A single glutamate, the only acidic residue in the site, sits at one edge of a mostly helical, alanine-rich surface on the target, a phasin domain-containing protein from Alphaproteobacteria. The binder was a nanobody of 113 residues.

Target sequence: MRRSPRNTLLDAEQHRRNASAFAVRAASTTSVDEQDHFARMARTSELLAKNADWLKSIDGFLADWRPKPTTARSPG

Starting nanobody: DVQLVESGGGLVQPGGSLRLSCAASESIFSSSLLAWYRQGPGEQRELVAVIFSSGSAGYADSVKGRFTISRDNAKNMVYLLMSNLRPEDTAVYYCNRVGRRPWGQGTQVTVSS

This is the structural model for those sequences.
């Protein structure tokens, strides 16, 4: 049995694909209970995508913070 | 209360473009899922596109790559930009929250030579 990698759980693009699929399912069904269920799953997936985007932006900021040669003023 | 008003429909030639607009009340814009649907002659209403309050979007397979849904939260507007229109896109287009009623009157899009 294969274990899911943590970076898969942080992949914003996968979460957005899931959100889109759930949103389309919610909007396509005639059952109110199913509409509500899939709409909640779509919203949760969208929030996970936003969290993954935020975590990715923090990683990019930290990577840019690495020391640069001291011939110039460091950017902020 | 009237909650959603669709506009921007019309007659257009195949291959043409058209932008639909949906004016919504502030309470409707608190919803995370707004959508465009369409209903062709003798057909059931079907999803076209859905948009989250974040601006992220989903599309029916039949319109992917041709249609773009967007929103302007400052104006409480949702838009559907339709490009490369085909005769099978002929329908009344409706804007609504996913799974909610009532429906507006819609806006007619007719694609014909």
């Amino acid at each position: 049995m294969r274990r899911s990698p943590r970076n898969t759980l942080l992949d914003a693009e996968q979460h957005r694909r899931n959100a889109s699929a759930f949103a389309v399912r919610a909007a396509s069904t005639t059952s109110v209970d199913e509409q509500d269920h899939f709409a909640r799953m779509a919203r949760t997936s969208e929030l996970l995508a936003k969290n993954a985007d935020w975590l990715k932006s923090i990683d990019g900021f930290l990577a840019d913070w690495r020391p640069k040669p001291t011939t110039a003023r460091s950017p902020g | 209360d009237v909650q959603l008003v669709e506009s921007g429909g019309g007659l257009v030639q195949p291959g043409g473009s058209l932008r639909l607009s949906c004016a919504a009340s502030e309470s409707i814009f608190s919803s995370s899922l707004l959508a465009w649907y369409r209903q062709g002659p003798g057909e059931q209403r079907e999803l076209v596109a859905v948009i989250f309050s974040s601006g992220s979007a989903g599309y029916a397979d039949s319109v992917k790559g041709r249609f773009t849904i967007s929103r302007d939260n400052a104006k409480n507007m949702v838009y559907l930009l339709m490009s490369n229109l085909r005769p099978e896109d002929t329908a009344v287009y409706y804007c609504n929250r996913v799974g909610r009623r009532p429906w507006g009157q819609g806006t007619q899009v007719t694609v014909s030579s």

All structures and changes in binding described here were computed, and none was measured. Numbering runs sequentially along each chain and follows no antibody scheme.

That glutamate, Glu46, initially accepted hydrogen bonds from the binder's Ser54 and Ser56 in CDR2. Nearby, binder Phe52 lay against target Ala19, Ala23, Ala42 and Glu46, while Tyr37, Leu47, Val50 and Val98 together covered the target from Ala23 to Ala27. Each mutant was built on the best design so far, called the baseline. Changes always refer to the binder, and the residues they touch belong to the target.

The first mutant combined Leu33→Phe in CDR1, Ser56→Thr in CDR2 and Arg97→Lys in CDR3. Leu33 had rested on Ala39, Ser56 had bonded to Glu46, and Arg97 had no lasting contact. Predicted affinity increased, and this became the baseline. Phe33 reached beyond Ala39 to Ala42 and Arg43, Thr56 kept the hydrogen bond, and Lys97 stayed uninvolved. The binder's Ala57 backbone also gained a hydrogen bond to Ser20. The ring's wider coverage may have helped, although no change was tested alone.

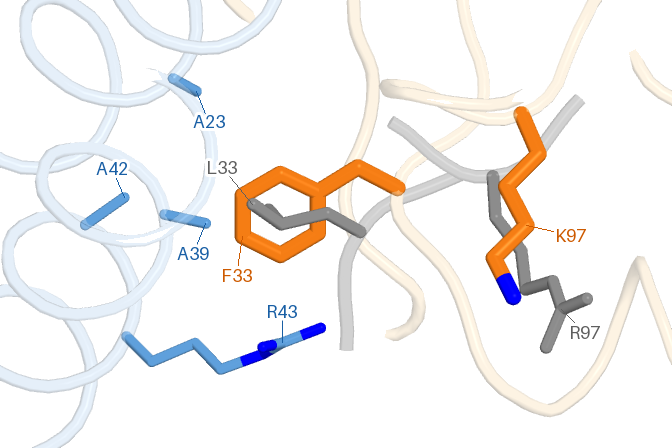
Leu33→Phe and Arg97→Lys with target Ala23, Ala39, Ala42 and Arg43, showing old side chains in gray, new ones in orange and target residues in blue. Each close-up shows one of several predicted models, with close polar atoms joined by dashes; the text follows the consensus of the predictions, so the two can differ.

Next came Ser54→His, Thr56→His and Gly58→Trp. The two hydroxyl-bearing residues had bonded to Glu46, and Gly58 had grazed Ser20 and Val24. The combination was predicted to weaken binding greatly. No reliable pose emerged, so any explanation is tentative, but three rings may have crowded a loop lying close to the helices.

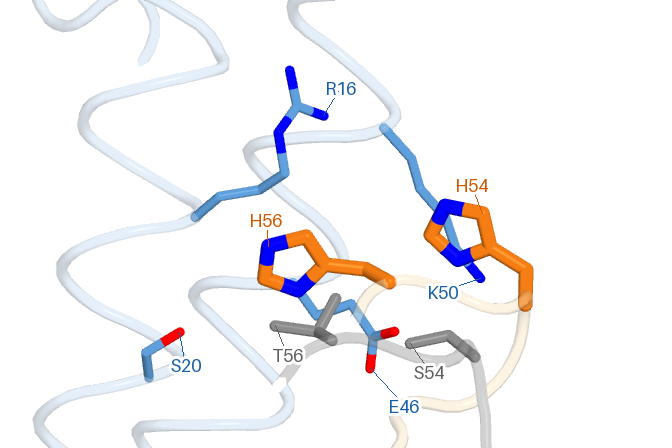
Ser54→His and Thr56→His with target Arg16, Ser20, Glu46 and Lys50.

Phe33→Leu, Ser54→Asp and Ala57→Gly altered the ring over Ala39, Ala42 and Arg43, a donor to Glu46, and the residue whose backbone bonded to Ser20. They were predicted to be strongly deleterious, and the binding geometry was uncertain. Aspartate would put a negative charge beside Glu46, while glycine could loosen the loop.

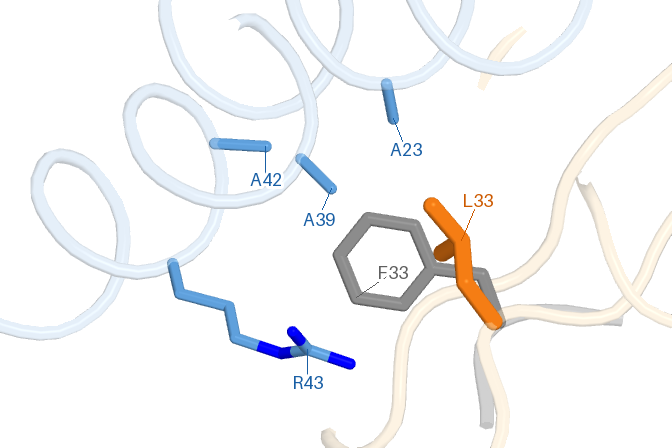
Phe33→Leu, laid onto the baseline pose, with target Ala23, Ala39, Ala42 and Arg43.

Another mutant paired Phe52→Ser with Thr56→Gln. Phe52 had spanned Ala19, Ala23, Ala42 and Glu46, with Thr56 bonding to the last of these. Predicted affinity decreased, and the complex could not be modelled with confidence. Alanines leave a shallow nonpolar surface that a broad ring can cover, and serine probably left it bare.

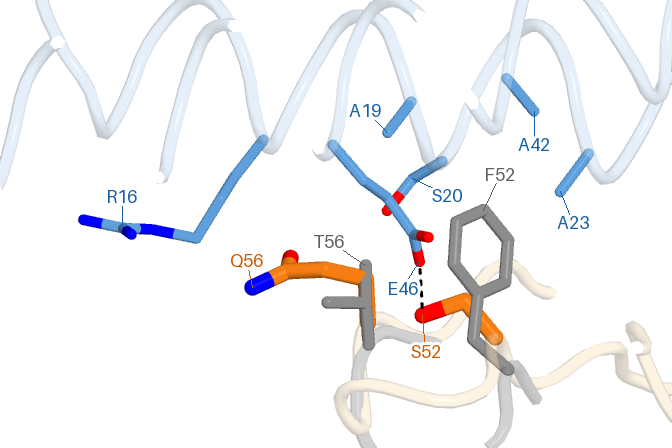
Phe52→Ser and Thr56→Gln with target Ala19, Ser20, Ala23, Ala42 and Glu46.

Ser54→Gly and Thr56→Gly removed both hydroxyls facing Glu46, while Gly58→Asp added a charge where glycine had brushed Ser20 and Val24. This was expected to hurt considerably. There was no dependable pose to inspect, but lost hydrogen bonds, a floppier loop and a carboxylate near a valine could each have contributed.

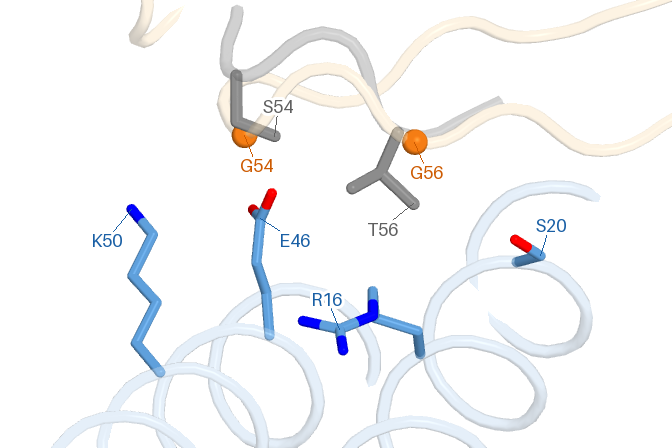
Ser54→Gly and Thr56→Gly, laid onto the baseline pose, with target Arg16, Ser20, Glu46 and Lys50.

The following mutant carried Phe33→Leu, Thr56→Arg and Arg101→Thr. Phe33 had covered Ala39, Ala42 and Arg43, Thr56 had bonded to Glu46, and Arg101 in CDR3 had no steady partner. The set was predicted to diminish binding. Arg56 formed a salt bridge with Glu46, leaned on Arg16, and hydrogen-bonded to Ser20 and the Arg16 backbone. Leu33 met Ala23 and Ala39, and Thr101 skimmed Val32. However, binder Tyr37 lost its bond to the Ala27 backbone, Val50 left Val24, and Ala57 lost its bond to Ser20. An attractive salt bridge apparently could not offset the poorer fit elsewhere.

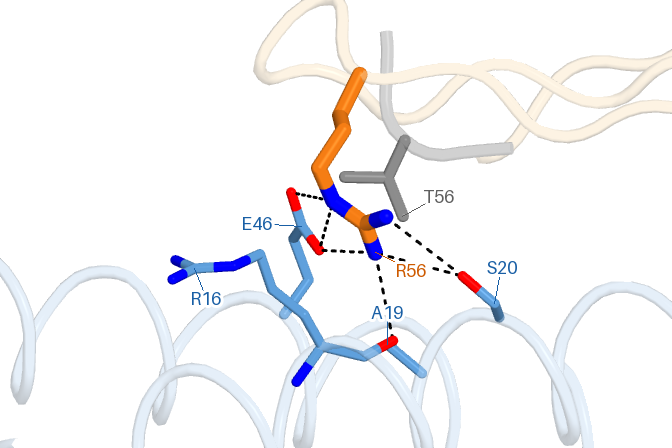
Thr56→Arg with target Arg16, Ala19, Ser20 and Glu46.

Phe33→Leu and Thr56→Arg were then tried with Ala57→Thr, again replacing the ring by Ala39 and the donor to Glu46, along with the residue bonded to Ser20. Predicted affinity fell sharply, and no trustworthy pose was found. Threonine branches close to the backbone and might have disturbed that bond, though this mutant also differed from the previous one in keeping Arg101.

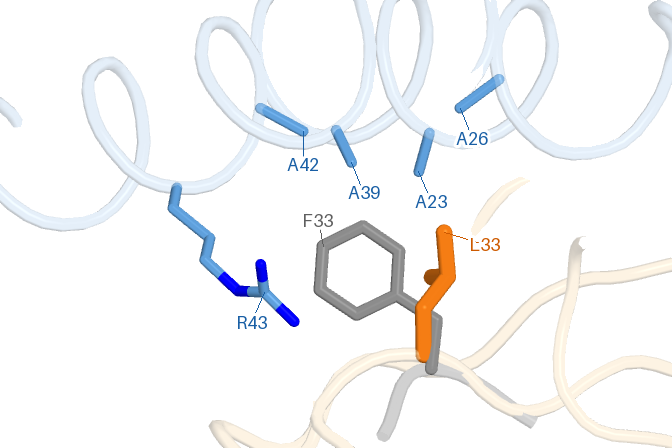
Phe33→Leu, laid onto the baseline pose, with target Ala23, Ala26, Ala39, Ala42 and Arg43.

Phe52→Met, Gly58→Tyr and Tyr59→Phe changed the ring over Ala19, Ala23 and Ala42 and two CDR2 residues that lightly touched Val24. They were predicted to be deleterious, with the placement left unresolved. Flexible methionine may be a poor substitute for a flat ring, and tyrosine may not fit where glycine did.

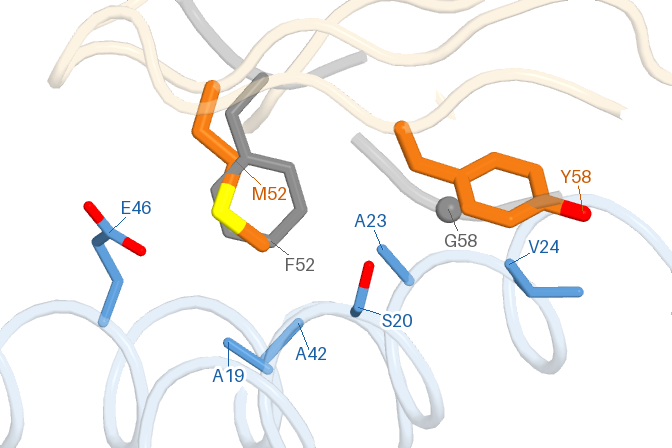
Phe52→Met and Gly58→Tyr with target Ala19, Ser20, Ala23, Val24, Ala42 and Glu46.

Phe33→Leu, Phe52→Asp and Gly58→Arg replaced both rings that met Ala42, plus the glycine beside Ser20 and Val24. A large loss of affinity was predicted, without a credible pose. Aspartate seems ill suited to position 52, where it would face alanines and the like-charged Glu46.

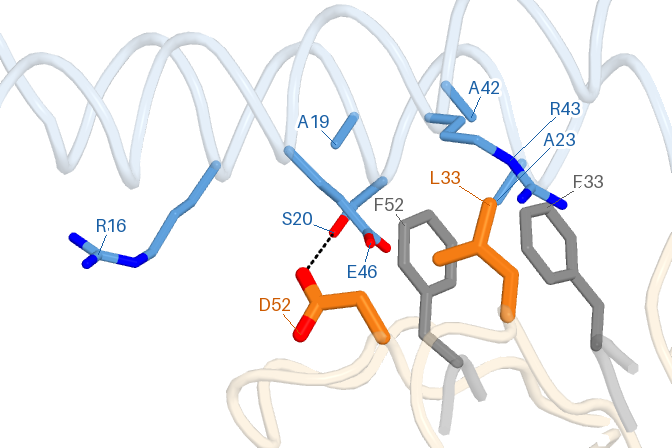
Phe33→Leu and Phe52→Asp with target Ala19, Ala23, Ala42, Arg43 and Glu46.

A further mutant joined Val50→Leu, Tyr59→Glu and Gly99→Ala. Val50 had nestled against Ala23, Val24 and Ala27, whereas Tyr59 only brushed Val24 and Gly99 only brushed Gln35. These changes were expected to hurt badly, and the model settled on no convincing arrangement. Leucine might have overfilled a snug space, but the cause remained unclear.

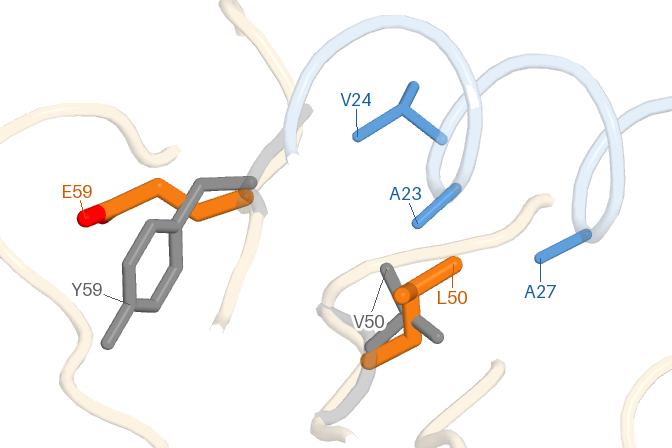
Val50→Leu and Tyr59→Glu, laid onto the baseline pose, with target Ala23, Val24 and Ala27.

Gly58→Arg and Tyr59→His involved just the glycine by Ser20 and Val24 and its neighbor at the edge of Val24. The pair was predicted to weaken binding severely, again leaving the pose in doubt. Light contact need not mean spare room: glycine may have let the binder approach the helix closely.

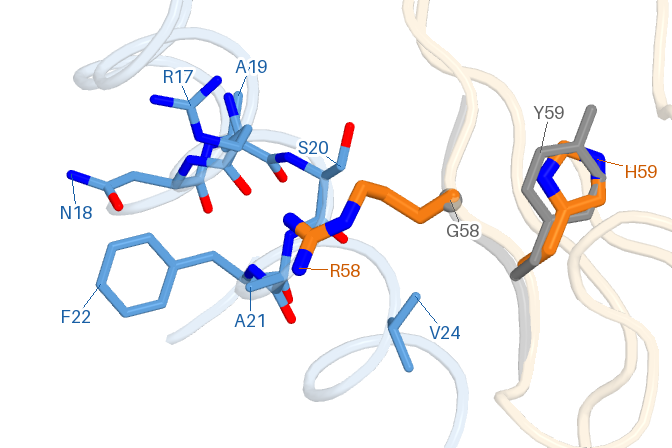
Gly58→Arg and Tyr59→His, laid onto the baseline pose, with target residues including Arg17, Ser20, Ala21 and Val24.

Phe33→Leu appeared next alongside Thr56→Ile and Arg101→Gly. Phe33 had lain on Ala39, Ala42 and Arg43, Thr56 had bonded to Glu46, and Arg101 had been free of steady contacts. The trio was predicted to boost binding and became the baseline. Leu33 rested on Ala23, Ile56 lay against Arg16, and Gly101 had no regular partner. These contacts did not readily explain the gain, though they suggested that position 56 could do without its hydrogen bond. Isoleucine shares threonine's branched shape, which may have mattered.

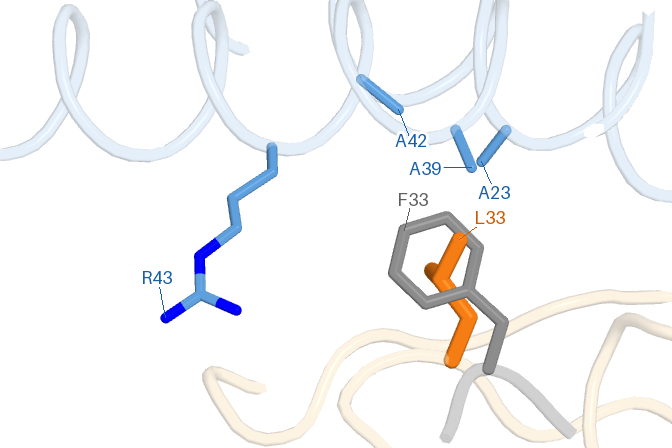
Phe33→Leu with target Ala23, Ala39, Ala42 and Arg43.

On that background came Leu33→Phe and Val98→Ser, where Leu33 had touched Ala23 and Val98 had covered Ala26 and Ala27. Predicted affinity rose, and both changes were carried forward. The pose shifted: Phe33 now occupied Ala26, Ala27 and Gln35, and the Ser98 backbone bonded to Gln35. Binder Val50 gained Ala27, Phe52 traded Ala19 and Glu46 for Ala39, and Ile56 moved from Arg16 to Ala19. The smaller serine plausibly made room for the ring, so the changes may have worked as a pair.

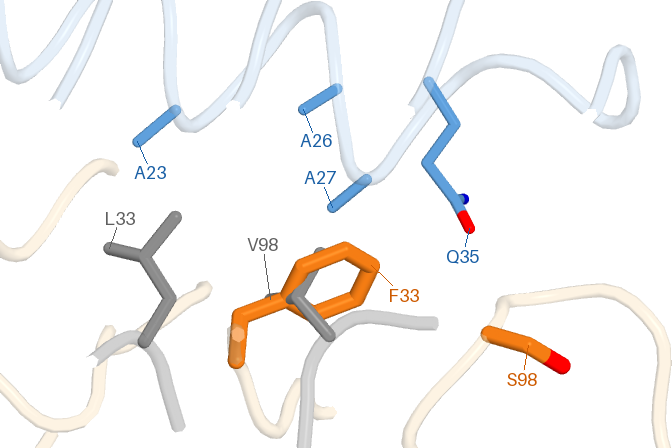
Leu33→Phe and Val98→Ser with target Ala23, Ala26, Ala27 and Gln35.

Phe33→Trp, Ala57→Leu and Arg100→Gly followed. Phe33 had covered Ala26, Ala27 and Gln35, and the Ala57 backbone had bonded to Ser20. Arg100 had lain along Thr30 and Val32 while bonding to Gln35. The set was predicted to be roughly neutral, so the baseline stayed. Trp33 retained only Ala27 and Gly100 just reached Thr30, but Leu57 preserved the bond to Ser20, which needs no particular side chain. Either the lost contacts mattered little or something compensated for them.

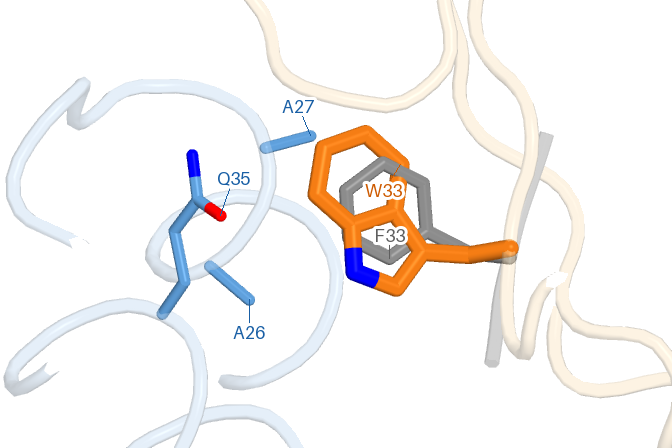
Phe33→Trp with target Ala26, Ala27 and Gln35.

Gly58→Leu and Arg100→Tyr replaced the glycine skimming Ser20 and Val24 and the arginine contacting Thr30, Val32 and Gln35. They were predicted to diminish binding drastically, and no clear pose resulted. Since Arg100 had just been removed without apparent cost, crowding at position 58 seemed the likelier cause, though tyrosine could also have clashed.

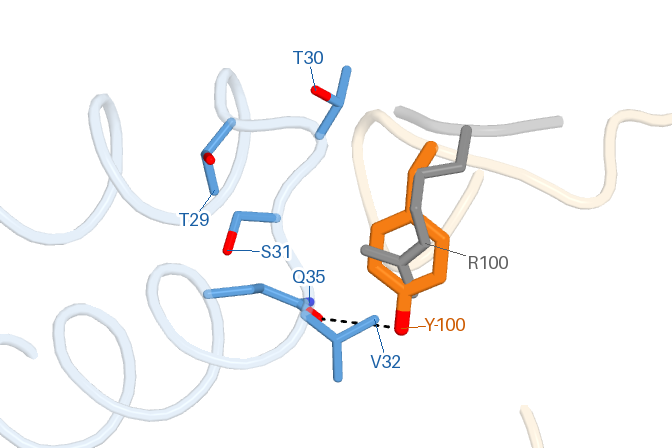
Arg100→Tyr with target Thr29, Thr30, Ser31, Val32 and Gln35.

Ser54→Asn, Ile56→Thr and Gly99→Ser were made together. Ser54 had bonded to Glu46, Ile56 had rested on Ala19, Ala42 and Glu46, and Gly99 had grazed Thr30. The changes were predicted to be beneficial and were kept. Asn54 only brushed Arg43 and Glu46, but Thr56 bonded to Glu46 while still touching Ala19, and Ser99 bonded to the backbone of Ser28 and Thr29. Binder Ser32 gained a hydrogen bond to Arg43, which Phe52 now also touched, while Ser98 lost its bond to Gln35. The new polar contacts probably outweighed the losses.

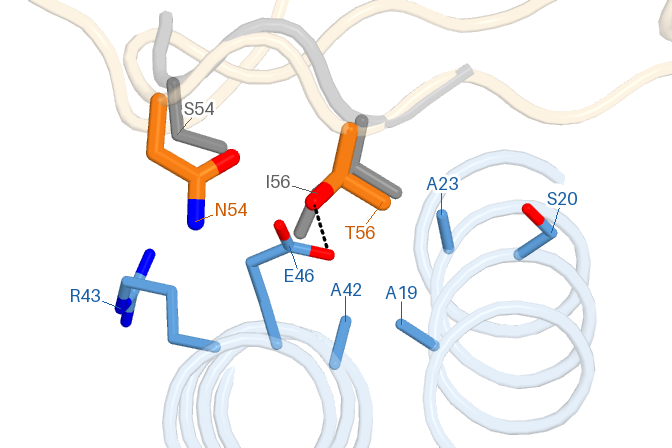
Ile56→Thr and Ser54→Asn with target Ala19, Ser20, Ala42, Arg43 and Glu46.

That mutant was the best overall, with a confidently modelled interface and predicted binding far stronger than at the start. It carried Leu33→Phe, Ser54→Asn, Ser56→Thr, Arg97→Lys, Val98→Ser, Gly99→Ser and Arg101→Gly.

Final nanobody: DVQLVESGGGLVQPGGSLRLSCAASESIFSSSFLAWYRQGPGEQRELVAVIFSNGTAGYADSVKGRFTISRDNAKNMVYLLMSNLRPEDTAVYYCNKSSRGPWGQGTQVTVSS

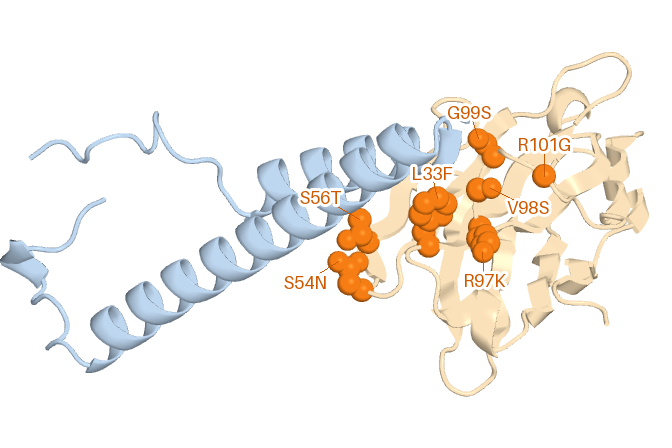
The whole final complex, with the target in pale blue, the binder in pale orange and side chains that differ from the start as orange spheres.

For this target, the predictions favored nonpolar cover over the alanines, ringed by hydrogen bonds. Binder Phe52 covered Ala23, Ala39, Ala42 and Arg43. Phe33, paired with a small residue at 98, covered Ala26, Ala27 and Gln35, although leucine and tryptophan were tolerated in some settings. Leu47 and Val50 supplied aliphatic contact with Val24 and Ala27, and Tyr37 bonded to the Ala27 backbone.

At the rim, the predictions favored a compact, branched residue at 56, with threonine able to serve both Ala19 and Glu46, and a small, neutral polar residue at 54. Serines at 32 and 99 reached Arg43 and the Ser28–Thr29 backbone, while the backbone at 57 held Ser20. Arg100 contacted Thr30, Val32 and Gln35 but appeared replaceable.

The predictions argued against acidic residues facing Glu46, arginine at 56, and any of the tested replacements for Phe52, Gly58 or Tyr59. Because changes always came in groups, these remain inferences, with keeping glycine at 58 the most often repeated lesson.